# Designing a minibinder for a TOD1/MUCI70 glycosyltransferase-like protein

The target is a TOD1/MUCI70 glycosyltransferase-like domain-containing protein from Phaeodactylibacter xiamenensis.

Target sequence: MQFTGSAILSLFREALRQSPFVLFRHPYRDCIYEEADWCTRHHKDDPVLIQKTVDTIRTQNYPPHQGLAACGLIARQHHHAAVIQFSNAWWHFYQQHSRRDQLSFNYIAWQQQLPFRALPINIYDNPYLSIAPHKNRG

Starting binder: MILKFLPPFVLISIEKNDLYTKYRFRDPKDKRRVVIIPDKDDPNFEVIVFERDGKFLRFKNLQ

Predicted complex (target, then binder):
Amino acid sequence: MQFTGSAILSLFREALRQSPFVLFRHPYRDCIYEEADWCTRHHKDDPVLIQKTVDTIRTQNYPPHQGLAACGLIARQHHHAAVIQFSNAWWHFYQQHSRRDQLSFNYIAWQQQLPFRALPINIYDNPYLSIAPHKNRG
Amino acid sequence: MILKFLPPFVLISIEKNDLYTKYRFRDPKDKRRVVIIPDKDDPNFEVIVFERDGKFLRFKNLQ
């Protein structure tokens, strides 16, 4: 078998036939509330901003265990009206809350009814990509 | 264009090869970098990578 391009781009092109917005499922957690706790314990963002984010989402009665996306890699139809609407809402939320994308993506997608697709692929262990650290581990 | 619906990111580099063109941006508010990879064959979609904490995403060569 001969591969002539990046398999990840081919994967996304195929997945985008079924949804205008595609990313990977988080490999370890499926709940924004549990992710927020994990981020607080591991110092991933200002805990005041994390708590503000959680409080906003709880006030809107967002249920637990609704899934969690790994937001480091996204494929989207950026001209699609639903994607534009979602992206504007997500950016506005992001500016006033935690900067950890994974603490808001699934909530904003739920709120805006974005028909996204979270592929069951572990972003850390897959045949399509790898994550490399800087030479200077600062 | 691609950036019309994105925050005021600052373009810092362009990487072009046979597989893709990567546009790398700096997010001035969060110091993360945002990489946009438009599809060469279909102008209707793009890939976005968020690079944070000195981590880079590398696409695997499948040959």

Every structure and effect on binding described here is computed rather than measured.

## 1. Positions 41 and 47

Would you expect glutamate in place of the binder's Asp41 and isoleucine in place of Val47 to destabilise the complex? No, it is predicted to be stabilised, and this becomes the working design.

Asp41 only grazes the target's Arg13, while the longer glutamate forms a salt bridge with it, a plausible source of the gain. Ile47 stays against the target's Phe12 but loses Ala75.

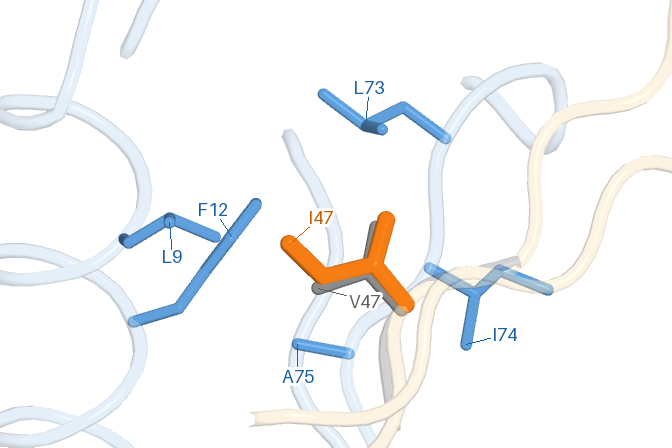
Isoleucine (new, orange) replaces Val47 (old, grey) near the target's Phe12 and Ala75 (blue). Each close-up shows one of several predicted models, with close polar atoms joined by dashes; only those that persist from model to model count as bonds in the text.

## 2. Positions 4, 7 and 57

Suppose we swap in serine for Lys4, lysine for Pro7 and phenylalanine for Leu57. Is that an upgrade? No, the prediction is a wash, so the working design stays.

Ser4 gains a hydrogen bond to the target's Asn88, while position 7 lets go of Trp91. Phe57 trades the target's Leu73 for Gly72, Ile123 and Leu129. Gains and losses may cancel.

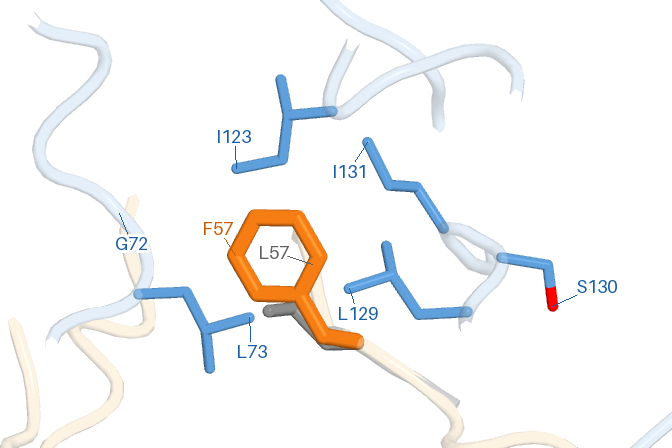
Phenylalanine replaces Leu57 near the target's Gly72, Ile123 and Leu129.

## 3. Positions 2 and 57

Do asparagine in place of Ile2 and phenylalanine in place of Leu57 cost us anything? Yes, predicted binding drops, and both are discarded.

Asn2 adds a hydrogen bond to the target's His79, and Phe57 again trades Leu73 for Gly72 and Ile123. These contacts don't explain the drop, though elsewhere the binder's Phe9 leaves the target's Trp91.

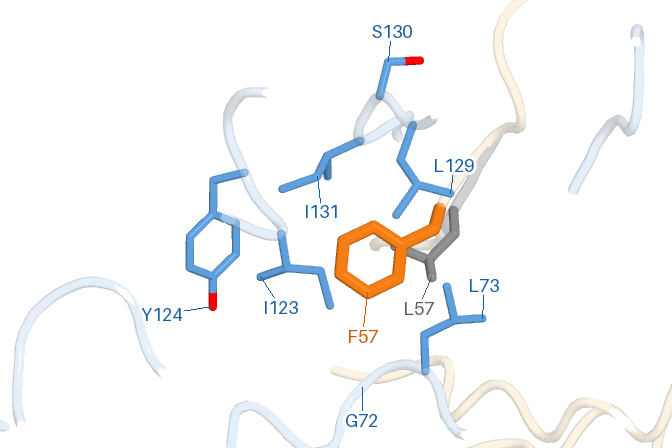
Phenylalanine replaces Leu57 near the target's Leu73, Ile123 and Ile131.

## 4. Positions 27, 50 and 58

Is complex formation favoured by glutamate in place of both Asp27 and Arg58, with alanine in place of Phe50? It is strongly disfavoured in the model, so nothing carries forward.

Position 27 gives up its hydrogen bond to the target's Tyr94 for a salt bridge with Arg99. Positions 50 and 58 keep their backbone bonds to the target's Gly72 and Ser130. Removing Phe50's ring might weaken the binder's own packing.

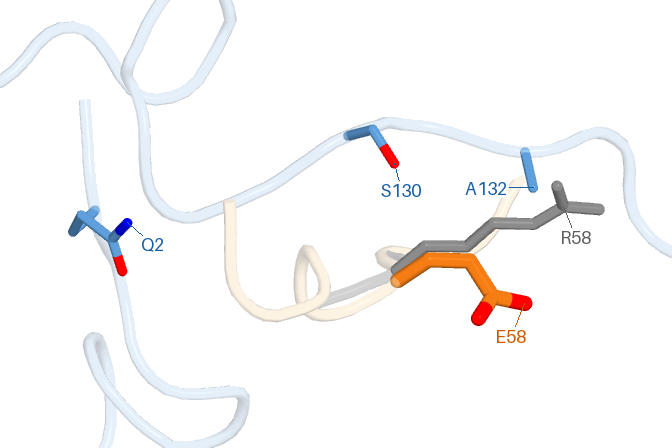
Glutamate replaces Arg58 beside the target's Ser130 and Ala132.

## 5. Positions 46, 50 and 62

How should a design with alanine in place of Glu46, leucine in place of Phe50 and valine in place of Leu62 rank? Far below the working design in predicted binding, so it is dropped.

Alanine cannot make Glu46's salt bridge with the target's Arg76, and the shorter Val62 only skims Ala7. Leu50 adds contact with the target's Cys71 and Asp101, though the charged aspartate is a poor partner for leucine. Any of these could contribute.

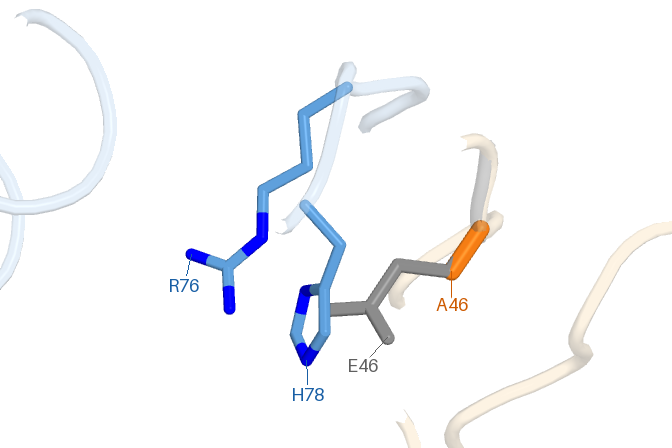
Alanine replaces Glu46 beside the target's Arg76 and His78.

## 6. Positions 57 and 58

Would phenylalanine in place of Leu57 and glutamate in place of Arg58 destabilise the complex? No, predicted stability is about the same, and the working design stands.

Phe57 leaves the target's Leu73 but spreads across Gly72, Ile123, Tyr124, Leu129 and Ile131. Position 58 still bonds to the target's Ser130 through its backbone, which may be why it tolerates a charge reversal.

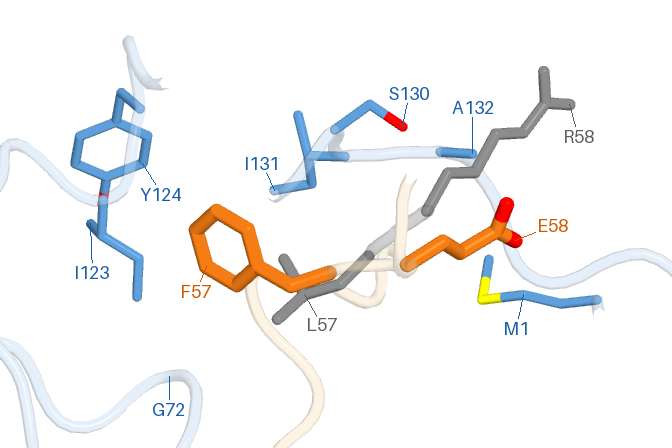
Phenylalanine and glutamate replace Leu57 and Arg58 near the target's Tyr124, Ser130 and Ile131.

## 7. Positions 7, 8 and 44

Suppose we try lysine in place of Pro7, glycine in place of Pro8 and aspartate in place of Asn44. An upgrade? No, computed binding hardly moves, and none is kept.

The prolines' contacts with the target's Trp91 vanish, but the binder's Phe5 moves onto that ring, perhaps compensating. Asp44 keeps the backbone bond to the target's His78 and adds a hydrogen bond to His79.

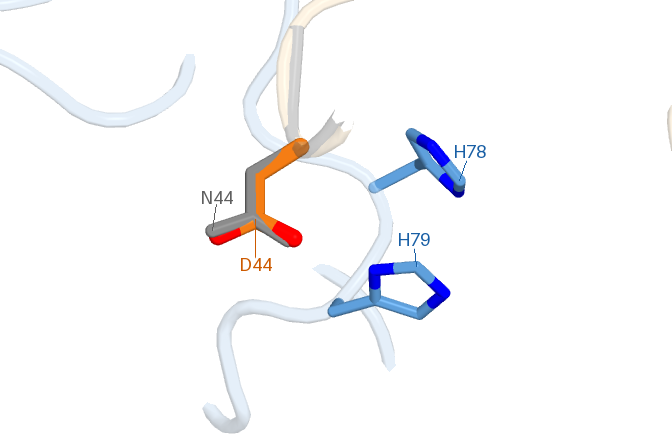
Aspartate replaces Asn44 beside the target's His78 and His79.

## 8. Positions 9, 43 and 56

Is there a cost to valine in place of Phe9, tryptophan in place of Pro43 and tyrosine in place of Phe56? Yes, binding is predicted to weaken, so we keep the working design.

The smaller Val9 no longer reaches the target's Trp91. Trp43 gives up a backbone bond to the target's His78 and leans on Arg13, possibly crowding the binder's Asp39 and Glu41, which stop packing there. Tyr56 retains only the backbone bond to the target's Ala132.

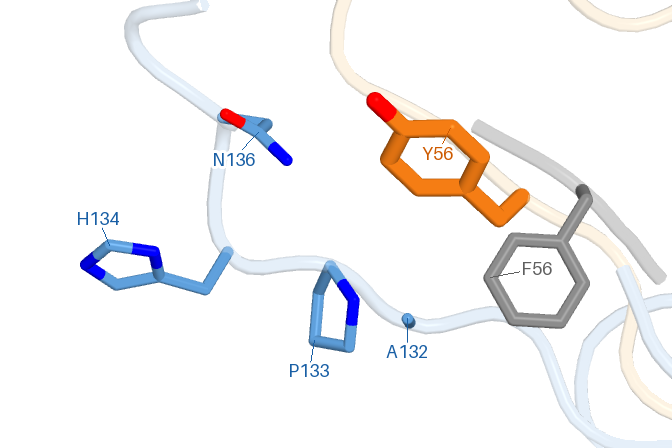
Tyrosine replaces Phe56 near the target's Ala132 and His134.

## 9. Positions 22, 39, 52 and 56

Do arginine in place of Lys22, glutamate in place of Asp39, isoleucine in place of Arg52 and leucine in place of Phe56 favour complex formation? The prediction strongly disfavours it, and the set is dropped.

Ile52 removes a positive charge near the target's Arg100, which ought to help. But Glu39 loses the salt bridge to the target's Arg13, and Leu56 the backbone bond to Ala132, suggesting a shifted fit. Position 22 has no lasting target contact either way.

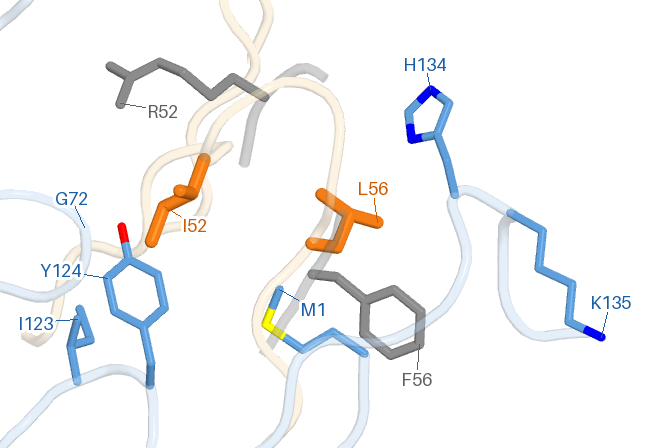
Isoleucine and leucine replace Arg52 and Phe56 near the target's Gly72 and His134, with the old binder laid onto the new pose.

## 10. Positions 33, 49, 57 and 58

Where does a design rank with glutamate in place of both Arg33 and Arg58, isoleucine in place of Val49 and phenylalanine in place of Leu57? Above the working design in predicted binding, and all four carry forward.

Glu33 makes new contact with the target's His134, and the larger Ile49 settles against Leu73, which valine only brushed. Phe57 and Glu58 behave much as in design 6, where they were neutral. That points to position 33, 49 or both, perhaps because Ile49 covers the leucine that Phe57 vacates.

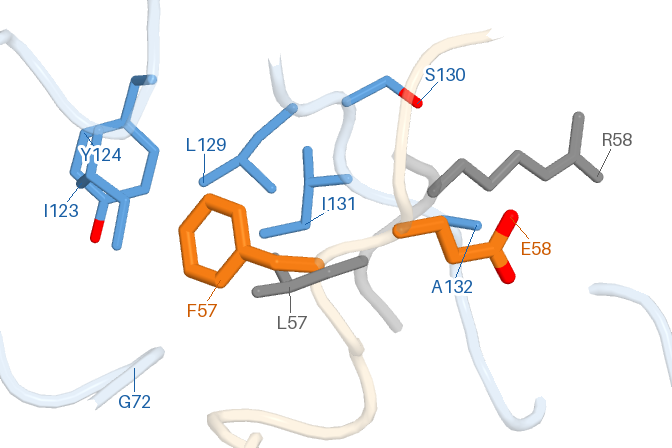
Phenylalanine and glutamate replace Leu57 and Arg58 near the target's Ile123, Tyr124 and Ala132.

## 11. Positions 32, 56, 59 and 63

Would you expect aspartate in place of Arg32, valine in place of Phe56, tyrosine in place of Phe59 and alanine in place of Gln63 to destabilise the complex? Yes, it is predicted to be less stable, so none stays.

The short Asp32 loses arginine's hydrogen bond to the target's Tyr94. Tyr59 brings a polar hydroxyl to a greasy patch and loses the target's Leu9. Both are plausible costs, whereas Val56 keeps its predecessor's contacts and Gln63 had little to lose.

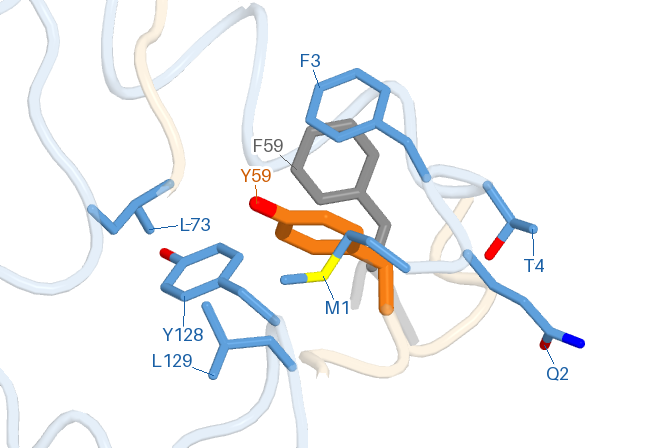
Tyrosine replaces Phe59 near the target's Leu73 and Leu129.

## 12. Positions 4, 33 and 56

Suppose serine goes in place of Lys4, and leucine in place of both Glu33 and Phe56. Is that an upgrade? Yes, a predicted upgrade, and our new working design.

Both leucines rest against the target's His134, as their predecessors did, and Ser4 stays peripheral. This time Leu56 keeps the backbone bond to the target's Ala132. These contacts don't explain the gain, though elsewhere the binder's Asp27 regains the target's Tyr94 and Pro28 meets Trp91.

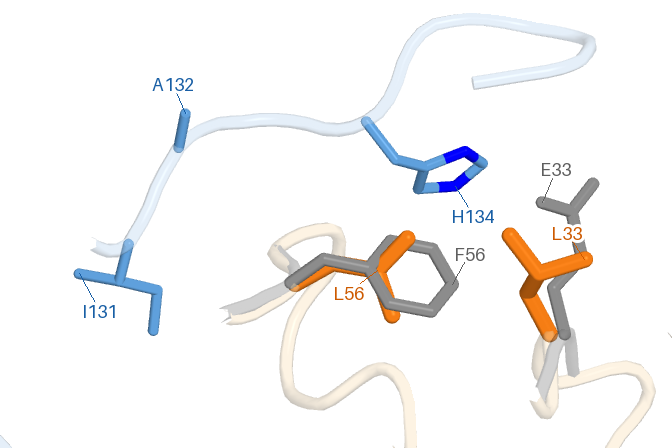
Leucines replace Glu33 and Phe56 near the target's Ala132 and His134.

## 13. Positions 29, 43, 44 and 60

Do glutamine in place of Lys29, serine in place of Pro43, tyrosine in place of Asn44 and tryptophan in place of Lys60 cost anything? Yes, a great deal of predicted binding, and all are discarded.

Lys29's hydrogen bonds to the target backbone at Tyr94, Gln95 and His97 disappear, as do the backbone bonds from positions 43 and 44 to His78. Trp60 lies along the target's Pro127 to Ser130 but drops the bond to Asn126. The added bulk apparently cannot replace these polar links.

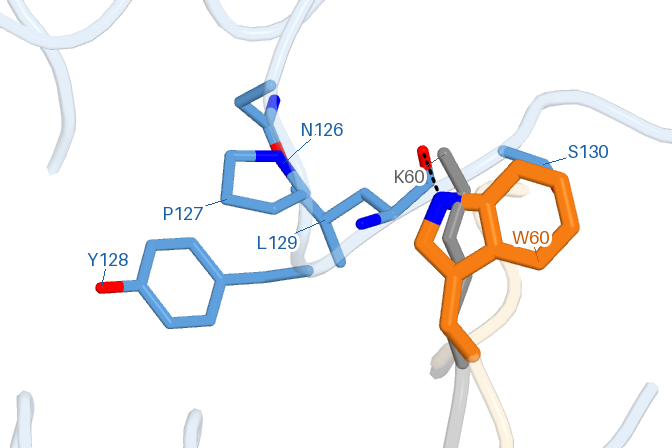
Tryptophan replaces Lys60 along the target's Asn126 to Ser130.

## 14. Positions 2, 24 and 57

Is complex formation favoured by aspartate in place of Ile2, tyrosine in place of Arg24 and leucine in place of Phe57? It is disfavoured in the model, and the working design holds.

Asp2 picks up the target's His79, but Tyr24 loses arginine's hydrogen bond to the Asn136 backbone. The smaller Leu57 no longer reaches the target's Tyr124 or Leu129. Either loss may matter, although phenylalanine showed no advantage in designs 2, 3 and 6.

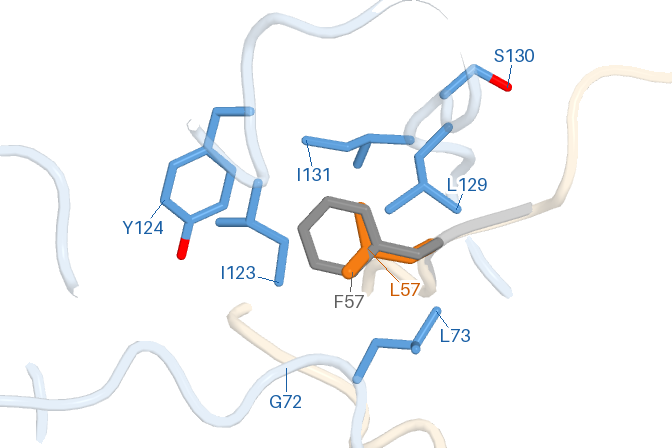
Leucine replaces Phe57 near the target's Tyr124 and Leu129.

## 15. Positions 2 and 44

How does a design with asparagine in place of Ile2 and glutamate in place of Asn44 rank? About level in predicted binding, so neither is adopted.

Position 2 stays marginal. Glu44 gives up the target's Gln77 but hydrogen-bonds to His79 and keeps the backbone bond to His78. Like aspartate, and unlike tyrosine, it preserves that backbone link, which may be what counts here.

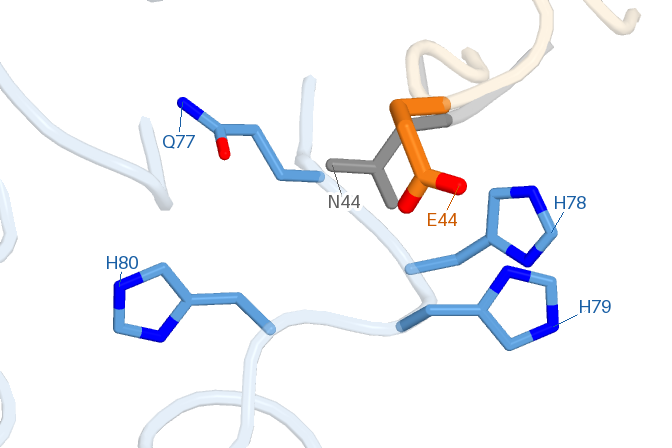
Glutamate replaces Asn44 beside the target's Gln77, His78 and His79.

## 16. Positions 9, 49, 55 and 56

Would arginine in place of both Phe9 and Lys55, glutamine in place of Ile49 and isoleucine in place of Leu56 destabilise the complex? Yes, predicted stability falls, and the changes are dropped.

Arg9 loses the target's Trp91, and Ile56 loses His134. Gln49 still meets the target's Leu73, but sets a polar group against a hydrophobic one. Arg55 keeps lysine's contacts, making the other changes likelier causes.

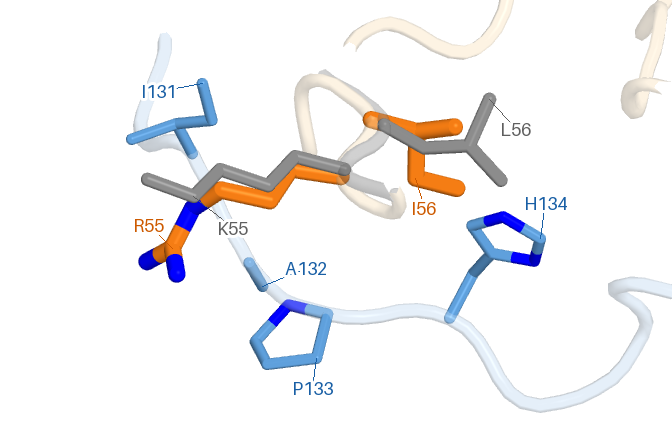
Arginine and isoleucine replace Lys55 and Leu56 along the target's Ile131 to His134.

## What this target wants

Design 12 is the best overall, predicted to bind far better than the start. It carries Ser4, Leu33, Glu41, Ile47, Ile49, Leu56, Phe57 and Glu58.

Final binder: MILSFLPPFVLISIEKNDLYTKYRFRDPKDKRLVVIIPDKEDPNFEIIIFERDGKLFEFKNLQ

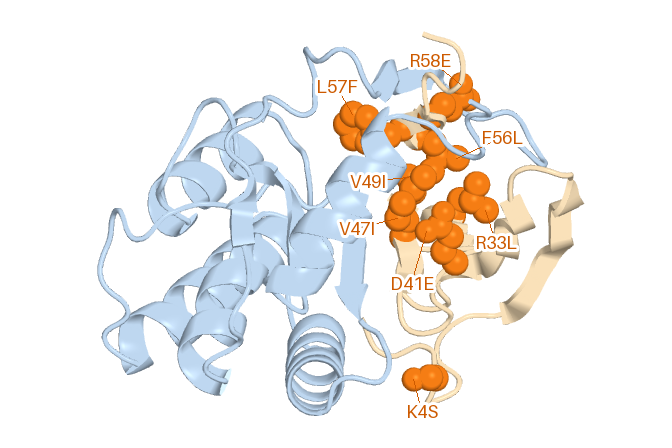
The final complex, with the target pale blue, the binder pale orange and side chains that differ from the start as orange spheres.

The predictions favour a binder whose strands pair with the target's backbone: positions 46 to 50 along Arg76 to Gly72, and 54 to 60 along His134 to Tyr128. They favour hydrophobic side chains at binder positions 45, 47, 49, 57 and 59, covering the target's Ile8, Phe12, Leu16, Leu73, Leu129 and Ile131. Leucines at 33 and 56 suit the target's His134, and phenylalanine at 9 suits its Trp91.

Around that core, the models favour acids at 39, 41 and 46 facing the target's Arg13 and Arg76, and long basic side chains at 24, 29, 32 and 60 for hydrogen bonding. Position 58 accepts either charge.

Since changes came in groups, individual blame is uncertain. Still, the predictions argue against replacing Phe9 or Phe50, putting polar groups at 49 or 59, adding bulky aromatics at 43 or 44, and giving up the salt bridges to the target's Arg13 and Arg76.